The target was an archaeal DUF2283 domain-containing protein, or possibly one domain of it: MKKTLKGKGEFVYDYKHDILTFKMQNRNYKKSIEFQNFVIDIDEKNYITGIRILDASKVFKIDKYILKNIIKGQFKAEVKNKIITITLNFVSKKRNKLVNLFDTKQNYVQQIIAPATQNISDSRVECATT

The starting binder was an antibody Fv with a heavy chain (HC) and a light chain (LC): VH: QVQLQESGPGLVKPSETLSLTCTVSGFSITIYAWHWVRQAPGKGLEWLGVISGNGNTIYNTPFTSRLTISVDTSKNQFSLKLSSVTAADTAVYYCARSDLGASDHWGQGTLVTVSS VL: EIVLTQSPDFQSVTPKEKVTITCRASQSVGKDLHWYQQKPDQSPKLLIKHATTLQSGIPSRFSGSGSGTDFTLTINSLEAEDAATYYCQQTDSFPYTFGQGTKLEIK

In silico complex, binder last:
């Protein structure tokens, strides 16, 4: 049985290059899984502790200004039977509401079946901004 | 307005390959995982497999030697091929979107009959 | 492989009564159990996800409960449009499996 890793992190938005990054604090990077516009970062303990999203405004269909003004949010990652599920939500200070891109609970959800060559075991990460 | 639409031949001869395509409209196929499910006439639902946008798949055990699921992200489509079909493969075939495992959107289904 | 056994297989029910359908898993599936409704010649429709969460657009007379191995779908005050076959599905472990179905008819 694998326990949930919980912690604090930050969203960082690179306005110029349109890259949204979330990274959990105090974790040592080991490797990444790339998929389309997503780079999923795995730490030395094999937890998913970060994500980088290229062309983020296009992926989310959200103005870059909203992404620039994120004031808080949550990152969740689950690995279950080789299925990686990333759940994101965030709030912009200008509108004080969650970004609603999705049918489900105003969260962004991304599901990826892990490559067969990856040795990734079941785990759960829940991380919020400080 | 997510919509899924199955397409393909409704009649397939025994020993040949059943081939179906699911066309997704309303959002990008790369965001979710996608199921194929079938239902023989008068019977229950049978899960066949799942694919994500990176092309990786997981198949139901009896089908691992005969089933191929693939994705074409440029057309926003995913496909099913089932080789060496018999009358037992006659069913309505559904494509569905996975929402954290649950199938929250389904195509209308397409009947495929395996007959000489 | 996880077997899901539904009870009853068939039930004939008077309108406005409460209906309870059960689903028992051969091993724990946590909360990864979902309920679908399928009317004749139609695609399945998601009712309840993750044991208890009502899907958007589904009437509040539908509810789900349970975790682990024992799950219940409840329809409070049955309506004529609820005549259908109901399936449970687990997504805890591959292969994903469905229950055999429960057919509801209106008296």
């Amino acid at each position: 049985m694998k326990k949930t890793l919980k912690g604090k992190g930050e969203f960082v938005y690179d306005y110029k290059h349109d890259i949204l990054t979330f990274k959990m604090q105090n974790r040592n990077y080991k490797k990444s899984i790339e998929f389309q516009n997503f780079v999923i970062d795995i730490d030395e303990k094999n937890y998913i502790t970060g994500i980088r999203i290229l062309d983020a405004s296009k992926v989310f269909k959200i103005d870059k200004y909203i992404l620039k003004n994120i004031i808080k949010g949550q990152f969740k990652a689950e690995v279950k039977n080789k299925i990686i599920t990333i759940t994101l939500n965030f709030v912009s200070k200008k509108r004080n509401k969650l970004v609603n891109l999705f049918d489900t609970k105003q969260n962004y959800v991304q599901q990826i079946i892990a490559p067969a060559t990856q040795n990734i075991s079941d785990s759960r990460v829940e991380c919020a901004t400080t | 307005q997510v919509q899924l639409q199955e397409s393909g031949p409704g009649l397939v001869k025994p020993s040949e390959t059943l081939s179906l395509t699911c066309t997704v409209s309303g959002f990008s196929i790369t965001i979710y995982a996608w199921h194929w499910v079938r239902q023989a006439p008068g019977k229950g639902l049978e899960w066949l497999g799942v694919i994500s946008g990176n092309g990786n798949t997981i198949y139901n055990t009896p089908f691992t030697s005969r089933l191929t699921i693939s994705v074409d992200t440029s057309k926003n489509q995913f496909s099913l091929k089932l080789s060496s079909v018999t009358a037992a493969d006659t069913a309505v075939y559904y494509c569905a979107r996975s929402d954290l495992g649950a199938s929250d959107h389904w195509g209308q289904g397409t009947l495929v009959t395996v007959s000489s | 492989e996880i077997v899901l056994t539904q009870s009853p297989d068939f039930q004939s029910v008077t309108p406005k009564e409460k209906v309870t359908i059960t689903c028992r898993a051969s091993q724990s599936v946590g909360k990864d159990l979902h309920w679908y409704q399928q009317k004749p010649d139609q695609s399945p429709k998601l009712l309840i996800k993750h044991a208890t969460t009502l899907q958007s657009g589904i009437p509040s007379r539908f509810s789900g409960s349970g975790s682990g191995t024992d799950f219940t779908l409840t329809i409070n005050s049955l309506e004529a449009e609820d005549a259908a076959t109901y399936y449970c599905q687990q997504t805890d472990s591959f292969p994903y499996t469905f229950g055999q179905g429960t057919k509801l008819e209106i008296k």

The site centred on a target strand running from Y108 to I113, together with target F35 and Q36 and a stretch from K80 to T85. CDR-H1 and CDR-H2 lay along the strand, while the LC met the region around target K80. Binder residues are marked HC or LC, and numbering is sequential along each chain rather than by an antibody scheme. All structures and binding effects here are model predictions, and experiments might show otherwise.

HC Y32T/A33Y — predicted call: far worse than the starting design. In CDR-H1, HC Y32 had only grazed target Q111, while the small HC A33 rested against it. The mutant could not be placed reliably on the target, so its contacts were unknown. A rigid tyrosine ring at HC 33 may have been too large for the space, but neither edit was tested alone. The start remained the running best.

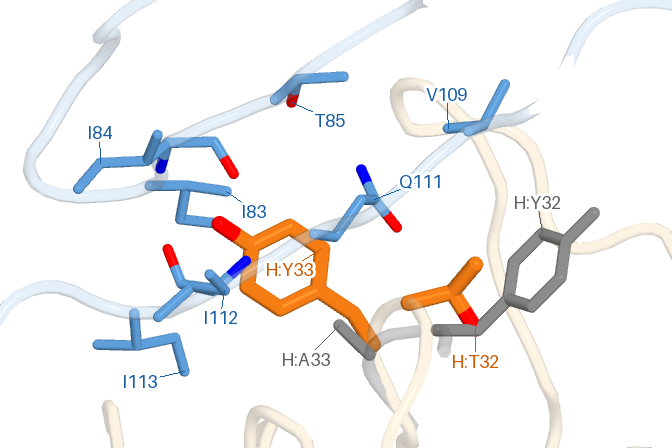
HC Y32T/A33Y is laid onto the earlier pose near target I83, Q111 and I112, with old side chains gray, new ones orange and target residues blue. Throughout, dashed lines are the polar contacts of just the one model drawn; a bond that most other predictions lack is treated as absent in the text.

Against the running best, HC I51L/N56T likely lost on binding by a wide margin. In CDR-H2, HC I51 had scarcely reached target I113, whereas HC N56 lay against it and hydrogen-bonded to the backbone of target I113 and A114. No dependable pose emerged for the mutant. Threonine is polar but shorter than asparagine and branched near the backbone, so it may have been unable to make those bonds.

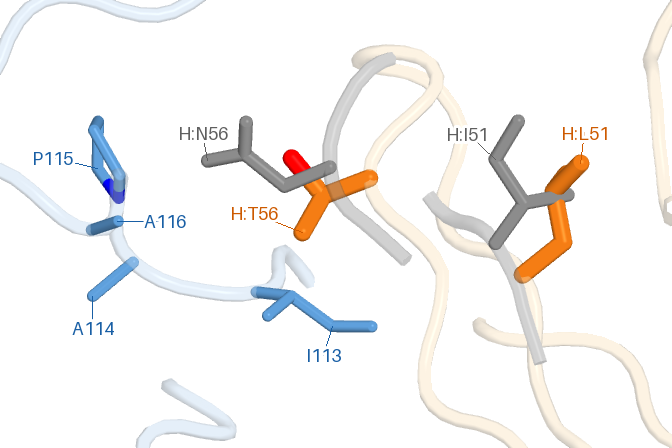
HC I51L/N56T is shown beside target I113, A114 and P115.

HC T30R/I31F/S52Y seemed to hurt predicted binding severely. In CDR-H1, HC T30 and I31 had contacted target Q36 and Y108, respectively, and both bonded through their backbones to target Q110. In CDR-H2, HC S52 had nestled against target I112 and I113, bonding to the latter's backbone. Larger side chains could have crowded this close approach, although the mutant's position was too uncertain to tell.

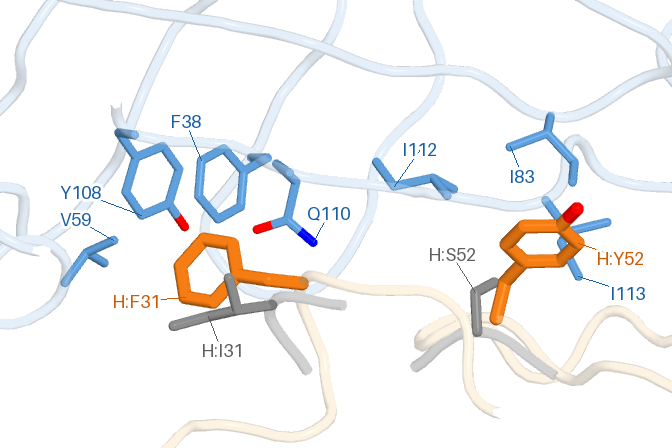
HC I31F/S52Y is overlaid on the earlier pose with target Y108, Q110, I112 and I113.

For LC D32E, the computed call was far worse. LC D32, in CDR-L1, had formed a salt bridge with target K80, and the mutant had no trustworthy pose. Glutamate keeps the negative charge and adds just one methylene group, so this single edit suggested that the placement of the charge mattered.

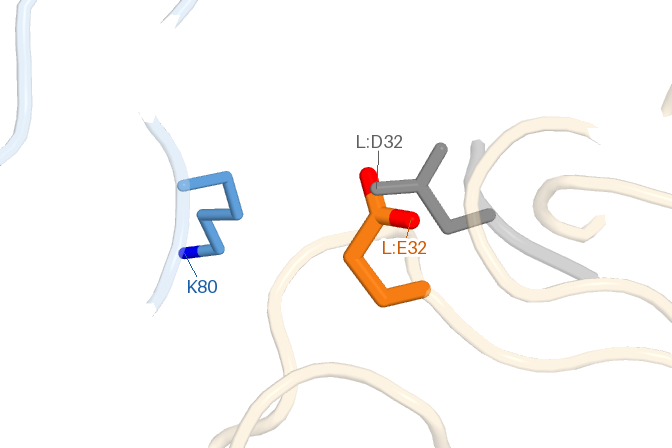
LC D32E is shown with target K80.

Against the running best, HC I31T/G53A with LC S93N likely tied on binding. HC T31 kept the contact with target Y108 and the backbone pairing with target Q111, but lost the bond to target Q110. HC 53 in CDR-H2 still only brushed target Q36, as LC 93 in CDR-L3 did target N81. Threonine branches like isoleucine, which may have preserved the local fit. None of these edits was kept.

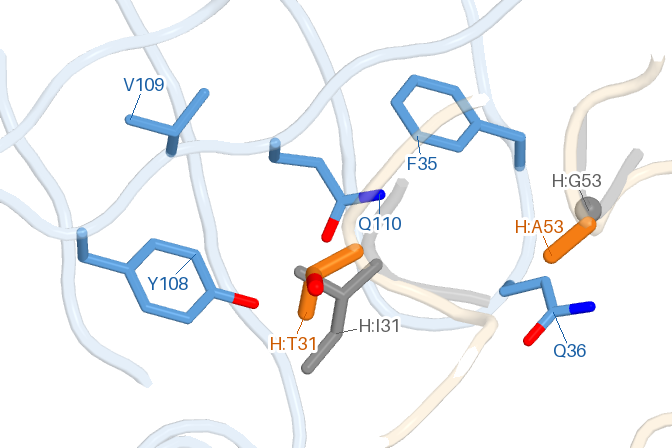
HC I31T/G53A is shown near target Q36, Y108 and Q110.

HC I31N/N54M seemed to weaken modelled binding greatly. HC N54, in CDR-H2, had leaned on target F35 while hydrogen-bonding to the backbone of target I113. Methionine lacks the amide for that bond, and asparagine at HC 31 offers less nonpolar surface to target Y108. Either change could have contributed, and no reliable structure was available to distinguish them.

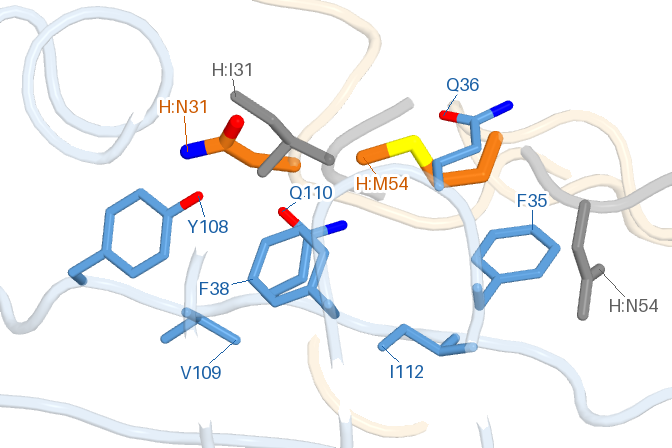
HC I31N/N54M is shown among target F35, Q36, Y108 and Q110.

HC N56W — predicted call: far worse. This edit alone removed the CDR-H2 amide that had bonded to the backbone of target I113 and A114, and it left the binder without a settled pose. Tryptophan offers much more packing surface, but its bulky ring probably could not reproduce asparagine's hydrogen-bond geometry.

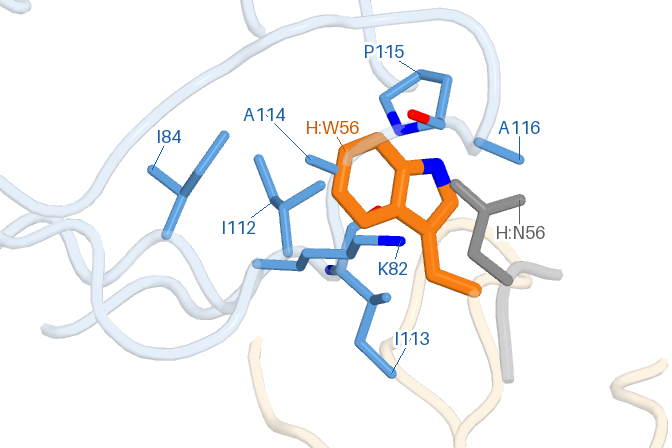
HC N56W is laid onto the earlier pose beside target I113, A114 and P115.

Against the running best, HC I31T/N54I likely lost heavily on binding. Its contacts could not be assigned, but HC I31T had already appeared in a mutant that tied, so suspicion fell on HC N54I. Isoleucine, like methionine, might suit target F35, yet its side chain cannot hydrogen-bond to the backbone of target I113.

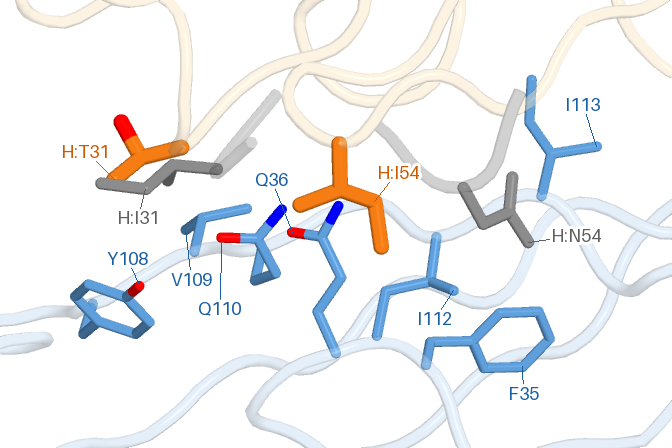
HC I31T/N54I is shown with target F35, Y108 and I113.

HC N56I/S98G/L100F seemed to hurt predicted binding. In CDR-H3, HC S98 had lightly touched target Q111, and HC L100 had sat against target T85. The new arrangement was uncertain. Losing the HC N56 amide was again a plausible cause, though glycine could also have loosened CDR-H3 and phenylalanine could have altered its fit.

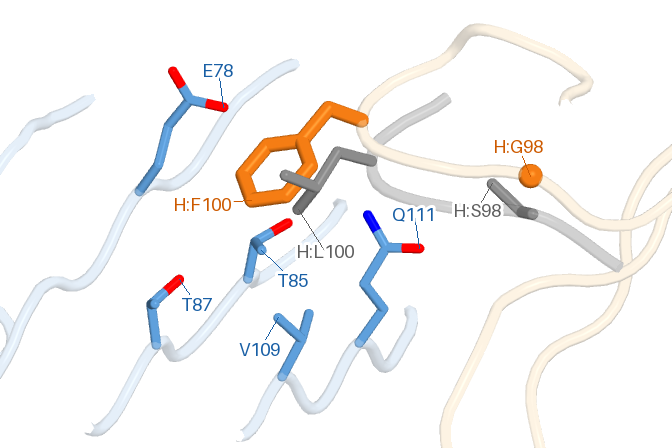
HC S98G/L100F is shown near target T85, V109 and Q111.

For HC T30A/G53L, the modelled call was far worse. HC T30 had rested on target Q36, which HC G53 only skimmed, and the mutant found no convincing placement. Since alanine at HC 53 had been tolerated in the tied mutant, leucine may simply have been too big. Trimming HC T30 could also have cost packing.

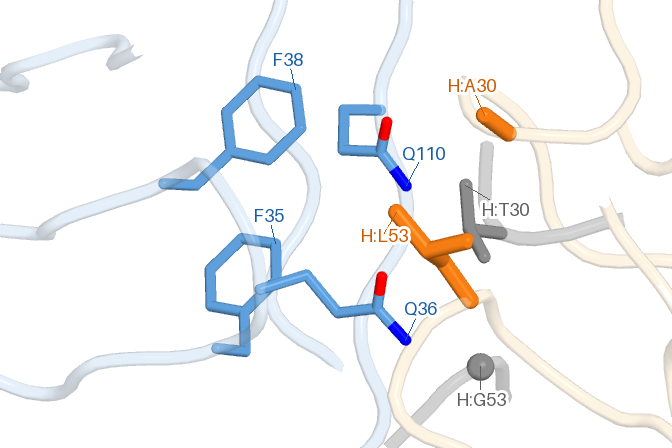
HC T30A/G53L is shown beside target F35, Q36 and Q110.

Against the running best, HC Y32L likely won on binding by a wide margin. Where tyrosine had hardly met target Q111, leucine packed against it, and neighbouring HC I31 gained a contact with target F102. A medium-sized aliphatic side chain may have let CDR-H1 sit more snugly along the strand. This mutant became the running best.

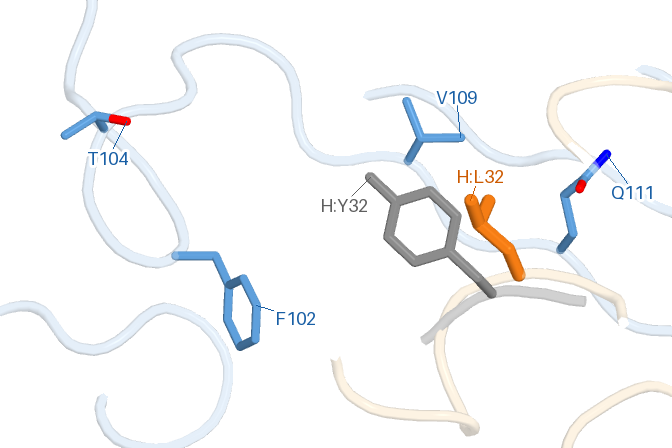
HC Y32L is shown with target F102, V109 and Q111.

HC D99K/S103F, added to that design, seemed to help predicted binding. Neither CDR-H3 position had held a steady target contact, and HC F103 still had none. HC K99, however, lay against target V109, probably through lysine's long hydrocarbon stem. HC L100 also reached target V109 and made a backbone hydrogen bond to target Q111, while HC V50 met target I113 and HC I31 left target F102. The contacts pointed toward the lysine, but the edits were not separated, and both were carried forward.

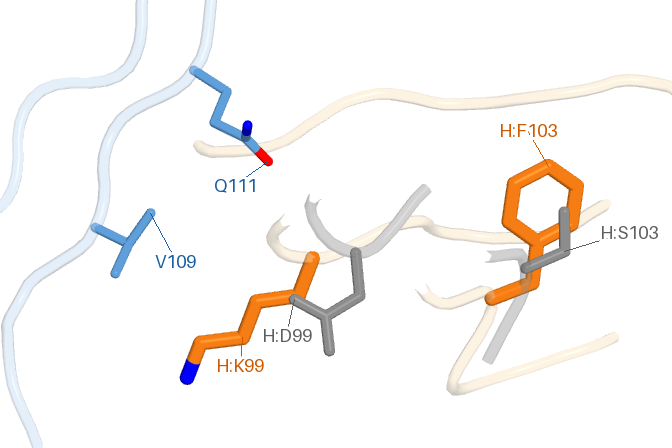
HC D99K/S103F is shown with target V109 and Q111.

HC S52D/T57E with LC F94I — predicted call: worse. In CDR-H2, HC D52 kept its bond to the target I113 backbone but traded contact with target I112 for F35, and HC 57 remained marginal beside target I113. HC G53 and N54 gained hydrogen bonds to target Q36, while HC N54 lost its bond to the strand. In CDR-L3, LC I94 still touched target N81 but no longer reached I83. The new polar contacts apparently did not repay these losses, and the running best stood.

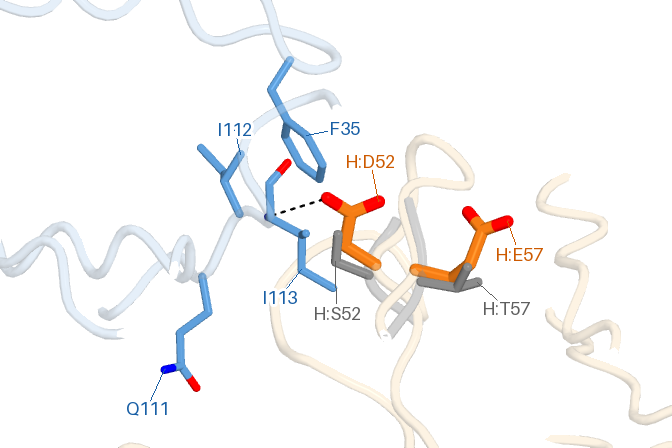
HC S52D/T57E is shown near target F35, I112 and I113.

Against the running best, HC A33L with LC S93D/Y96L likely won on binding. HC A33 by then had no steady contact, whereas leucine reached target I83, Q111 and I112, plausibly filling a space that tyrosine had not suited. In CDR-L3, LC D93 turned a glancing contact with target N81 into a hydrogen bond, and LC L96 gave up a faint touch on target I83. HC L32 took over the backbone bond to target Q110 from HC I31, and both lost their contacts with target Q111. No edit could be credited alone, and all were kept.

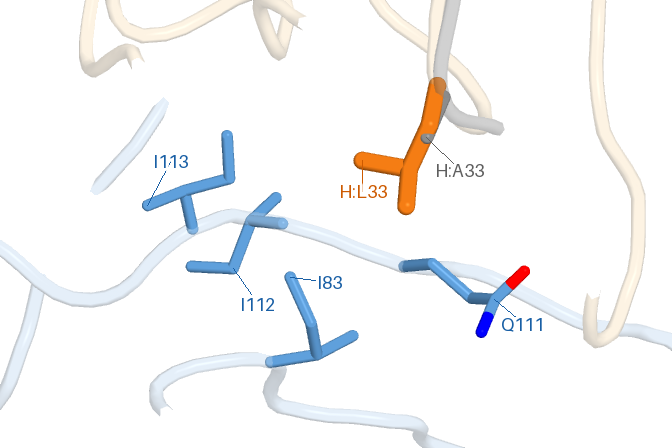
HC A33L is shown among target I83, Q111, I112 and I113.

The best design overall carried HC Y32L/A33L/D99K/S103F and LC S93D/Y96L, and was predicted to bind far better than the start: VH: QVQLQESGPGLVKPSETLSLTCTVSGFSITILLWHWVRQAPGKGLEWLGVISGNGNTIYNTPFTSRLTISVDTSKNQFSLKLSSVTAADTAVYYCARSKLGAFDHWGQGTLVTVSS VL: EIVLTQSPDFQSVTPKEKVTITCRASQSVGKDLHWYQQKPDQSPKLLIKHATTLQSGIPSRFSGSGSGTDFTLTINSLEAEDAATYYCQQTDDFPLTFGQGTKLEIK

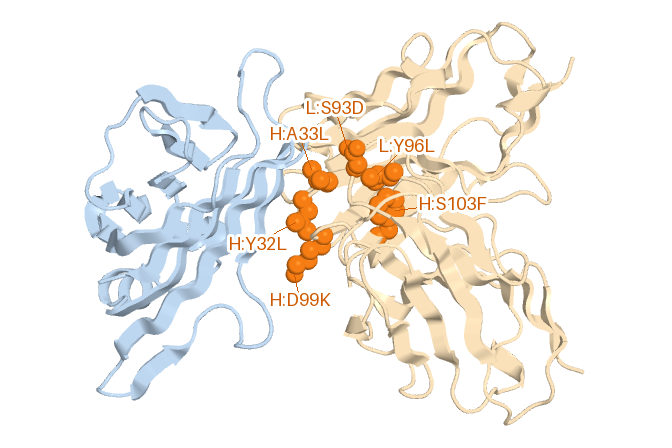
The whole final complex is shown with the target pale blue, the binder pale orange and the side chains that differ from the start as orange spheres.

For this target, the predictions favored aliphatic packing along the strand from V109 to I113. Leucine at HC 32, which ended up against target V109, had the clearest support. Leucine at HC 33 and lysine at HC 99 were supported only in combination with other edits. HC V50, I58 and L100 completed that surface, with HC T30 bridging target Q36 and Q110.

The predictions also favored short polar side chains at HC S52, N54 and N56 to hold the target backbone at I113 and A114. Across the site, they favored aspartates at LC 32 and 92 facing target K80, possibly another at LC 93 for target N81, and LC F94 against target I83. The changes to avoid were replacing either of those CDR-H2 asparagines, lengthening LC D32 and, less certainly, putting a large ring at HC 33 or 52 or a bulky side chain at HC 53.